Side-chain changes in an antibody Fv designed against a peptidase

The target is a peptidase, possibly a single domain of it: MLSEHFSESEMSCHHCGQLPAGGISGVLLDGLERLRTIVGKPIYVTNAYRCPEHNAAVGGVSNSQHVHGTAADIYVDGMGVWELANICKQIFDGVGEYYGQEFVHVDMRDNGNSTGVYLWDDQE

The starting Fv, with heavy chain (HC) and light chain (LC) variable domains: VH: QVQLQESGAGLVKPSETLSLTCGVAGGSIRGFYWSWIRQPPGKGLEWIGEISSSGIIDYNPSLKSRVTISVDTSKSQFSLKLSSVTAADTAVYYCARNDYLRDDSNLIDYWGQGTLVTVSS VL: DIQMTQSPSILSASVGDRVTITCRASQSIYKYLAWYQQKPGKAPTLVIYDASKLQSGVPSRFSGTESGTEFTLTISSLQPDDFATYYCQQSFDLPWTFGQGTKLEIK

Folding the sequences together gives this model.
Amino acid sequence: MLSEHFSESEMSCHHCGQLPAGGISGVLLDGLERLRTIVGKPIYVTNAYRCPEHNAAVGGVSNSQHVHGTAADIYVDGMGVWELANICKQIFDGVGEYYGQEFVHVDMRDNGNSTGVYLWDDQE
Amino acid sequence: QVQLQESGAGLVKPSETLSLTCGVAGGSIRGFYWSWIRQPPGKGLEWIGEISSSGIIDYNPSLKSRVTISVDTSKSQFSLKLSSVTAADTAVYYCARNDYLRDDSNLIDYWGQGTLVTVSS
Amino acid sequence: DIQMTQSPSILSASVGDRVTITCRASQSIYKYLAWYQQKPGKAPTLVIYDASKLQSGVPSRFSGTESGTEFTLTISSLQPDDFATYYCQQSFDLPWTFGQGTKLEIK
């Protein structure tokens, strides 16, 4: 286990089965555990680390936060994207609201030091 | 409005180290990538590298062995060092902001005015 | 490295003309293409991002389109302020790379 509720397996790349060199960001894991406490329900990780090959295959930019092990795509059963994202804004540096795919992207792009959240959505 | 200002010596001798600092004003240094880009006189643009506010660095492989980029968030500054310079390194050097608003976008939306660095004995 | 090839290298046009500048990527870069305008002695300024989105404050006569690995910048009715050098830039795969530039000159 990388933390109390988050395993190596669920944070590993779906393609290569590995974690990034240097491991998953500890600040990201702390944020996810704090979120887990606030919501009081399991947090499902659909995507965390993406290796460079997998990231390219899904059309991600090569400097994606997922490639650096600083991001996770998450959902919580019984919570909509808007509701989950509102909680995530209090914890993470970046929050993406993906209504079409029904997940929230969270990242620690400023290593937990952001003074405001970098917020976006897929509803353009 | 975010403003970027390059500073440093405009004349550098061959084989020495080019050193520039970019000051960031009117906005946060955190939450962005910070880039160095150069343009030899009369020629096109070459990306040198960038540093994230969290300390992640990427360099152009063509320059990687000679380049160091750093950030000092307490001073709202980032810097470039390029070692072992030759006449080929004579260029206008720009600092720039990569507005990484989304995990799937890189927007170089603010550029410094540029500073000419000449490599000459 | 992803190579970005612009054409033409020089384009002569008159005020009021519709002009197009083409940029071709050496591989798929999805939507991750920006266009910059640079006037002599000045830094580049962002015109188009994500292949087709207009940067804030840029006149609506500028537009961008994509088809496969080809990207086009269009100025629908050329104004005196538009004579400059234009660069495309990909931001899909590191290192970020620029096209060689297209100089748009008054005829």

The site has two main parts. One is the target stretch from A56 to H68, where the loop G59 to S64 runs between helical residues. The other includes the strand residues Y98, H105, D107 and Y118 to D122, with R109, D110 and V117 in loops. Binder residues always carry HC or LC, and numbering is sequential along each chain rather than by an antibody scheme. Nothing here is measured: the structures are predicted, and each outcome reflects how a model scores the interface.

Each candidate is made from, and compared with, the best design so far, called the reference. Initially that is the starting Fv, which the model cannot place on the target with confidence.

1. HC I56F + HC N106K puts an aromatic ring in CDR-H2 and a positive charge in CDR-H3. With the reference unplaced, neither old residue has contacts to go on. The candidate is inferior by the score and is dropped. Its own placement is also uncertain, so contacts cannot explain the result, and neither change can be singled out.

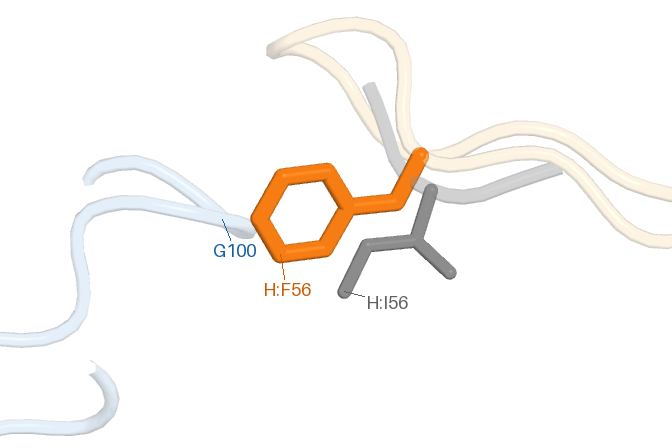
HC I56F near target G100, with the old binder laid onto the new pose, the old side chain in gray, the new one in orange and the target in blue. Each close-up shows one of several predicted models, with close polar atoms joined by dashes; the discussion ignores those that don't recur across predictions.

2. LC F92Y adds a hydroxyl to a CDR-L3 ring whose partners in the reference are undefined. Computed binding goes down, so LC F92 stays. There is still no dependable pose to show why phenylalanine is preferred.

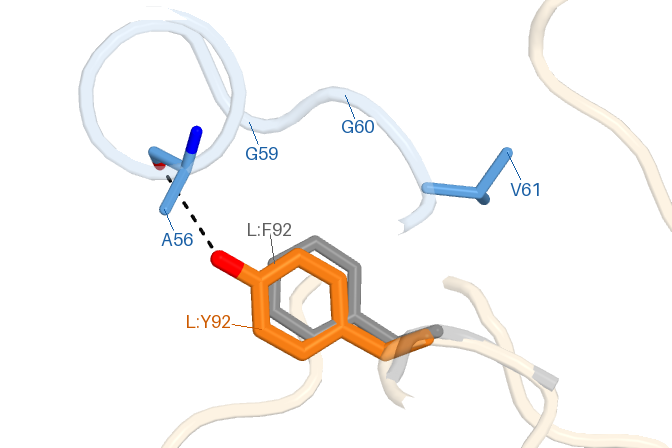
LC F92Y with target A56, G59, G60 and V61.

3. HC Y33L + LC W96L replaces aromatics in CDR-H1 and CDR-L3 with leucine. Neither ring can be assigned a target contact in the reference. The pair underperforms in silico and is not kept. The Fv again lacks a settled position. Losing aromatic surface may cost packing or loop support, but that is a guess from general chemistry.

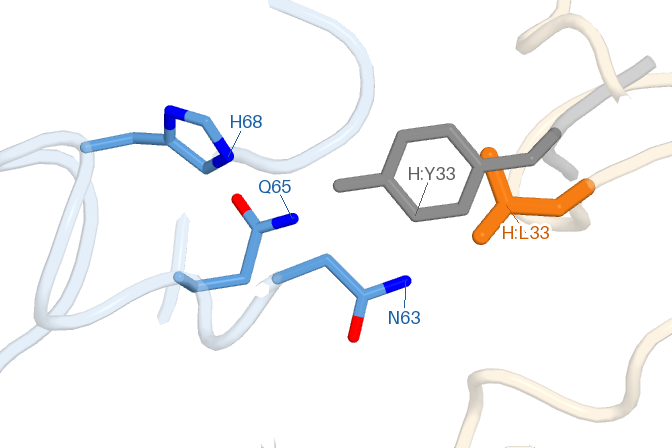
HC Y33L with target N63, Q65 and H68.

4. HC G31I gives a branched hydrophobic side chain to a CDR-H1 position where glycine has no established contacts. This is a better predicted binder, and it becomes the reference. The model now places the Fv, with HC I31 resting against target R109, V117 and Y118. Isoleucine probably supplies an anchor that glycine cannot, covering the nonpolar surfaces of the valine, the tyrosine ring and the arginine stem.

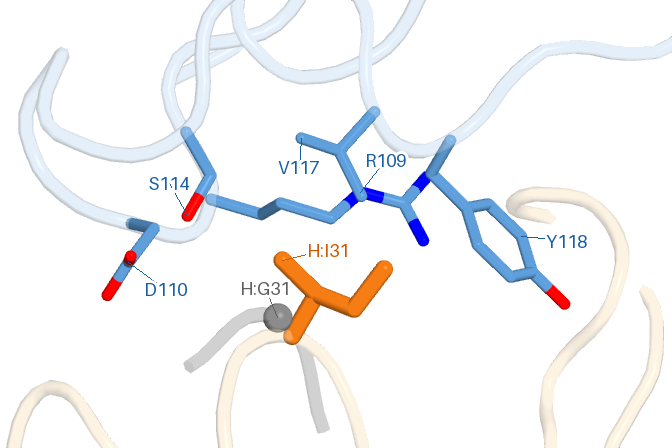
HC G31I with target R109, D110, S114, V117 and Y118.

5. LC Y32H + LC L94Y changes CDR-L1 and CDR-L3. In the reference, LC Y32 hydrogen-bonds to the backbone of target G59 and lies against V61, while the LC L94 backbone bonds to target S62. The combination is expected to enhance affinity, and both changes are carried forward. LC H32 keeps the V61 contact without the G59 bond. LC Y94 keeps the backbone bond and adds packing against target S62 and N63. Elsewhere, HC R30 meets target N113, and HC L101 loses its hold on target Y118. Fuller coverage of the target loop may help, as may the smaller ring at LC 32, but this candidate does not separate them.

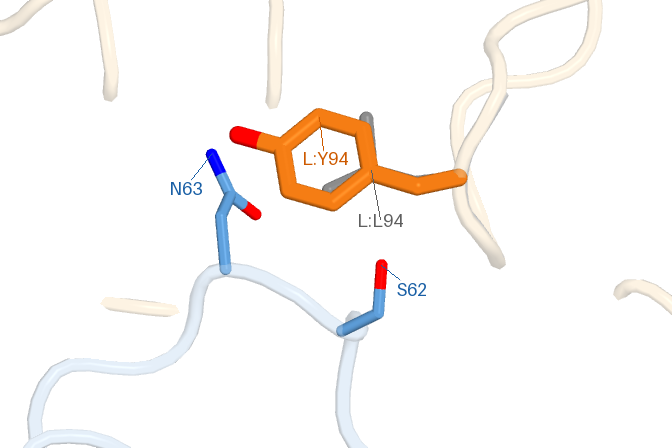
LC L94Y with target S62 and N63.

6. HC L101I + LC Y94Q alters a CDR-H3 leucine that has no consistent target contact, along with the tyrosine lying against target S62 and N63. Computed binding goes up sharply, making this the reference. HC I101 forms a backbone hydrogen bond to target R109 and packs against Y118, while LC Q94 retains only the backbone bond to target S62. Other contacts shift too. HC R30 trades target N113 for a backbone bond to Y118, HC D103 meets target W120, and LC Y30 bonds to the backbone of target A57. HC S53 and HC I56 let go of target D110 and H68, respectively. Isoleucine branches close to the backbone and may hold CDR-H3 in a better-fitting shape, though the gain belongs to the pair.

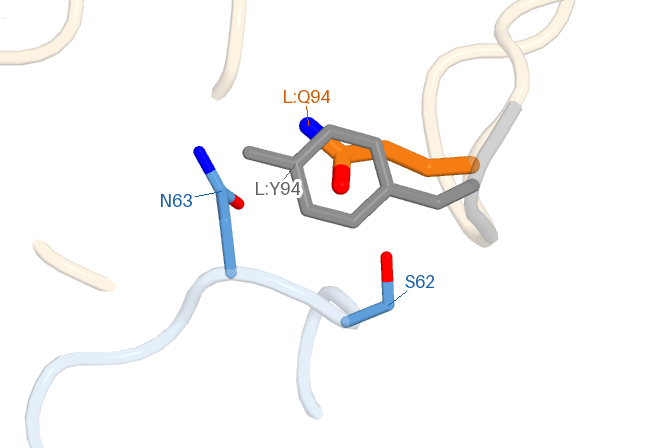
LC Y94Q with target S62 and N63.

7. LC H32Y returns tyrosine to the CDR-L1 position where histidine sits against target V61. The candidate is far inferior by the score, so LC H32 remains. Tyrosine keeps that packing and regains the bond to the target G59 backbone, while HC R30 loses its backbone bond to target Y118. These contacts do not readily explain so large a drop. The longer side chain may subtly disturb how the Fv sits, and an extra local hydrogen bond is evidently no guarantee of improvement.

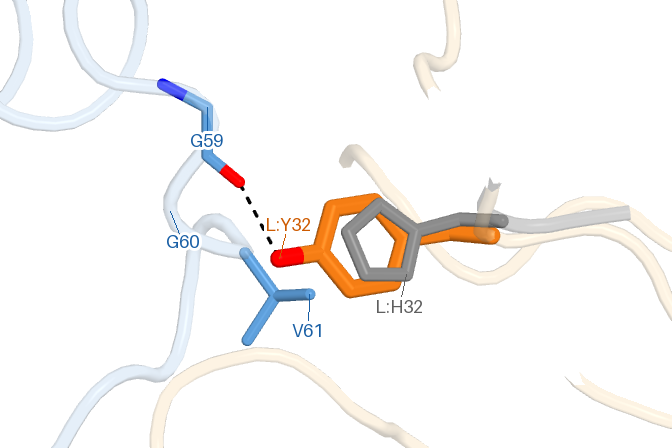
LC H32Y with target G59, G60 and V61.

8. HC D104I makes a hydrophobic residue of a CDR-H3 aspartate that only grazes target V61 and Y98. The result is a much poorer predicted binder and is discarded. The model can no longer place the Fv reliably. Since the aspartate makes so little direct contact, its role may be to shape the loop or to keep a polar group facing solvent.

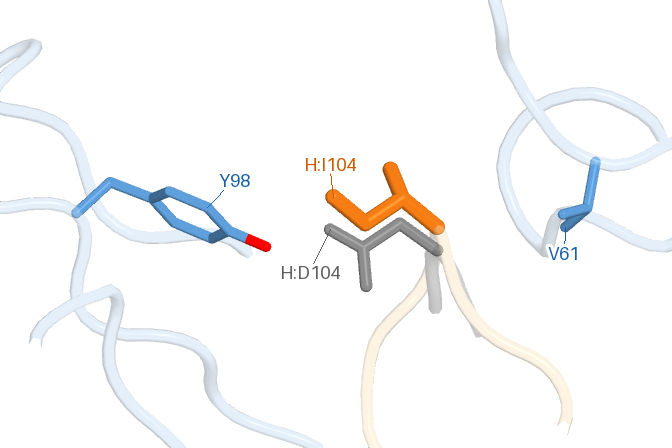
HC D104I with target V61 and Y98.

9. LC Y30F removes the hydroxyl from a CDR-L1 tyrosine that bonds to the backbone of target A57 and rests on G59. It outperforms the reference in silico and replaces it. LC F30 lies against both target V58 and G59, while the A57 bond disappears, as does the backbone bond from HC R30 to target Y118. Without a hydroxyl to satisfy, the ring may settle more closely on this small nonpolar patch at the end of a helix.

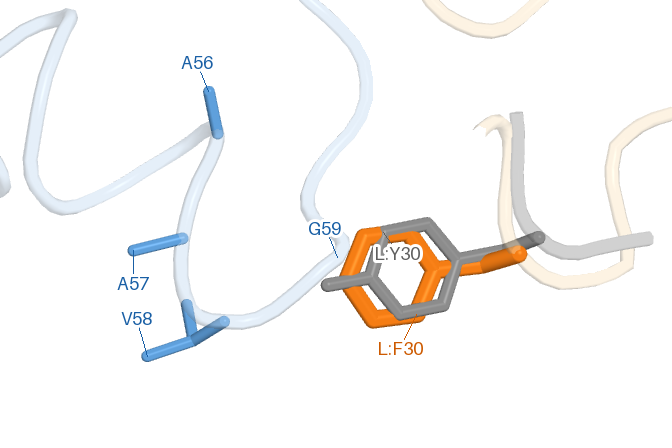
LC Y30F with target A56, A57, V58 and G59.

10. LC S91A + LC Q94Y makes two changes in CDR-L3. The serine only brushes target V61, and the glutamine bonds through its backbone to target S62. This candidate is superior by the score, and both changes are kept. LC A91 remains marginal to the interface, while LC Y94 preserves the backbone bond and adds contact with target N63. HC S53 regains its bond to target D110, and HC Y100 packs against target R109. The ring's coverage of N63 is a plausible contributor, but alanine could also act through loop packing. Every change at LC 94 has come with a partner, so tyrosine and glutamine cannot be ranked on their own.

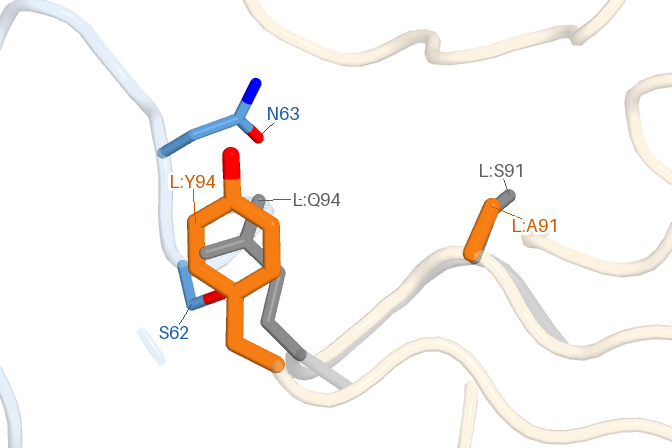
LC S91A + LC Q94Y with target S62 and N63.

11. HC R102S shortens a CDR-H3 arginine that lies on target W120, hydrogen-bonds to the D121 backbone and forms a salt bridge with D122. The change is expected to reduce affinity, and arginine stays. Serine still touches W120 but makes neither polar interaction. HC I31 gains a backbone bond to target Y118, while the HC S53 bond to target D110 and the HC Y100 packing on target R109 are lost. This acidic stretch of strand probably calls for the reach and positive charge of arginine.

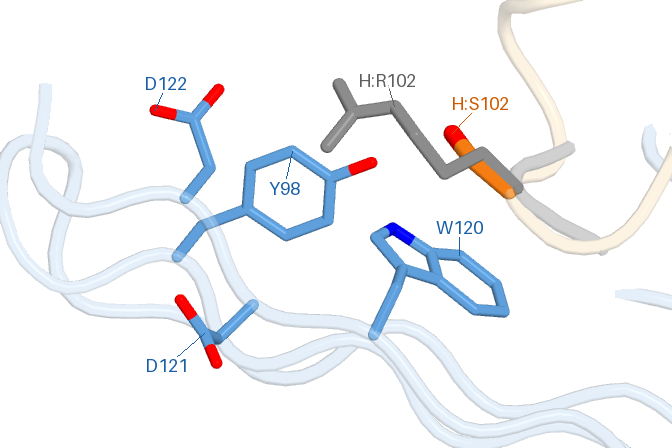
HC R102S with target Y98, W120, D121 and D122.

12. HC D103K reverses a charge in CDR-H3. The aspartate hydrogen-bonds to target S64 and the Q65 backbone, and nestles against S64, Q65, H105 and W120, although it is close to the similarly charged target D107. Computed binding goes down steeply, and the reference stands. Lysine keeps the H105 and W120 packing, bonds to target H66 and forms a salt bridge with target D73. However, it gives up S64 and Q65 and approaches the positive target R50. HC R102 loses its bond to target D121 and HC S53 its bond to target D110, while HC I31 exchanges target V117 for a backbone bond to Y118. The short aspartate's hydrogen bonds seem to be worth more than a new salt bridge in this pocket of mixed charge.

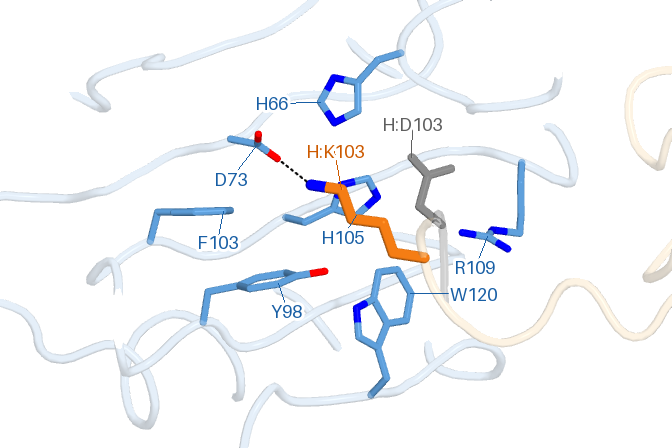
HC D103K with target H66, D73, H105, R109 and W120 among the residues drawn.

13. HC D103Y + LC F92H replaces that same aspartate, with its bonds to target S64 and Q65, and a CDR-L3 phenylalanine that covers target A56, G59 and G60 and pairs backbone to backbone with S62. The candidate underperforms in silico by a wide margin and is set aside. No trustworthy pose remains. Tyrosine may crowd the aspartate's pocket, and histidine may cover the glycine-rich loop less well, but their shares of the loss are unknown.

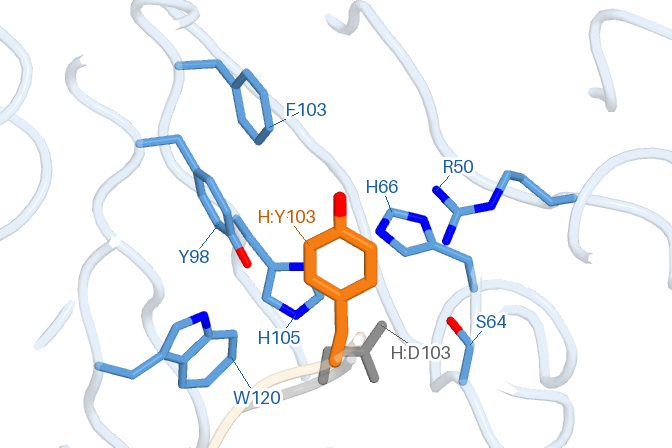
HC D103Y with target R50, S64, H66, Y98, F103, H105 and W120.

14. HC I101T puts a smaller, more polar residue where isoleucine bonds through its backbone to target R109 and leans on Y118. Computed binding is essentially unchanged, and the reference keeps HC I101. Threonine preserves both contacts, and HC Y100 gains a bond to the target Q65 backbone. Both side chains branch at the beta carbon, which suggests that shape matters more here than hydrophobicity.

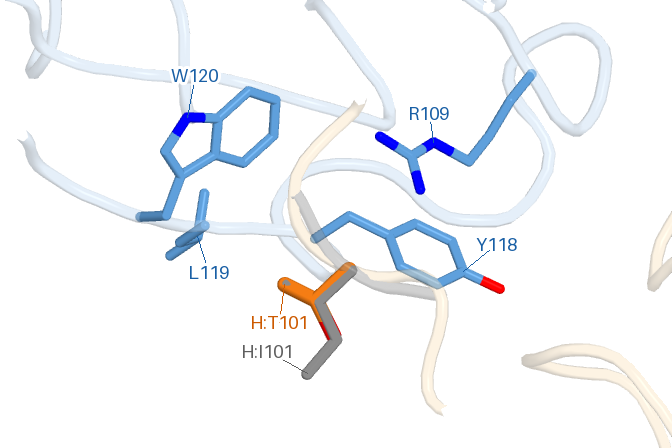
HC I101T with target R109, Y118, L119 and W120.

The best design overall is candidate 10, which carries HC G31I + HC L101I + LC Y30F + LC Y32H + LC S91A + LC L94Y. It is a far better predicted binder than the start, with a confidently modelled interface.

Its sequence is: VH: QVQLQESGAGLVKPSETLSLTCGVAGGSIRIFYWSWIRQPPGKGLEWIGEISSSGIIDYNPSLKSRVTISVDTSKSQFSLKLSSVTAADTAVYYCARNDYIRDDSNLIDYWGQGTLVTVSS VL: DIQMTQSPSILSASVGDRVTITCRASQSIFKHLAWYQQKPGKAPTLVIYDASKLQSGVPSRFSGTESGTEFTLTISSLQPDDFATYYCQQAFDYPWTFGQGTKLEIK

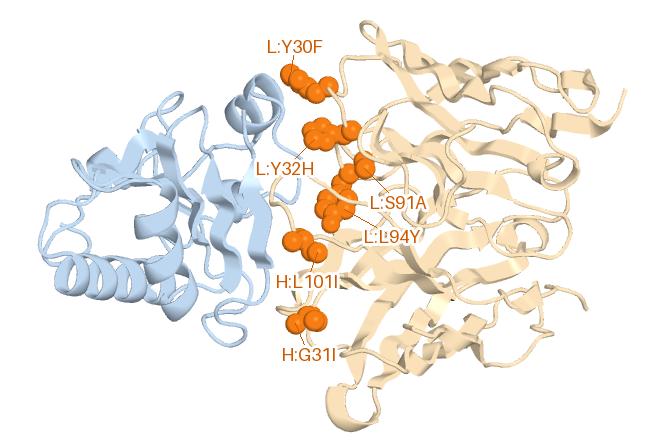
The whole final complex, with the target in pale blue, the binder in pale orange and the side chains that differ from the start as orange spheres.

On the heavy chain, the predictions favor a hydrophobic anchor at HC 31 against target V117 and Y118, with CDR-H3 spanning both parts of the site. There, HC Y100 bonds to target N63, Q65 and R109, and HC 101 accepts either isoleucine or threonine beside target Y118. HC 102 suits a long, positive side chain reaching target D122, and HC 103 a short aspartate bonding to target S64 and Q65.

On the light chain, they favor rings along the target stretch A56 to N63: phenylalanine at LC 30 and LC 92, and histidine at LC 32. LC Y94 and LC W96 cover target N63, though neither is tested alone. The changes to avoid, by these predictions, are tyrosine at LC 30, 32 or 92, serine at HC 102, a long positive or probably a bulky residue at HC 103, and isoleucine at HC 104, where the aspartate matters despite its minimal contact with the target.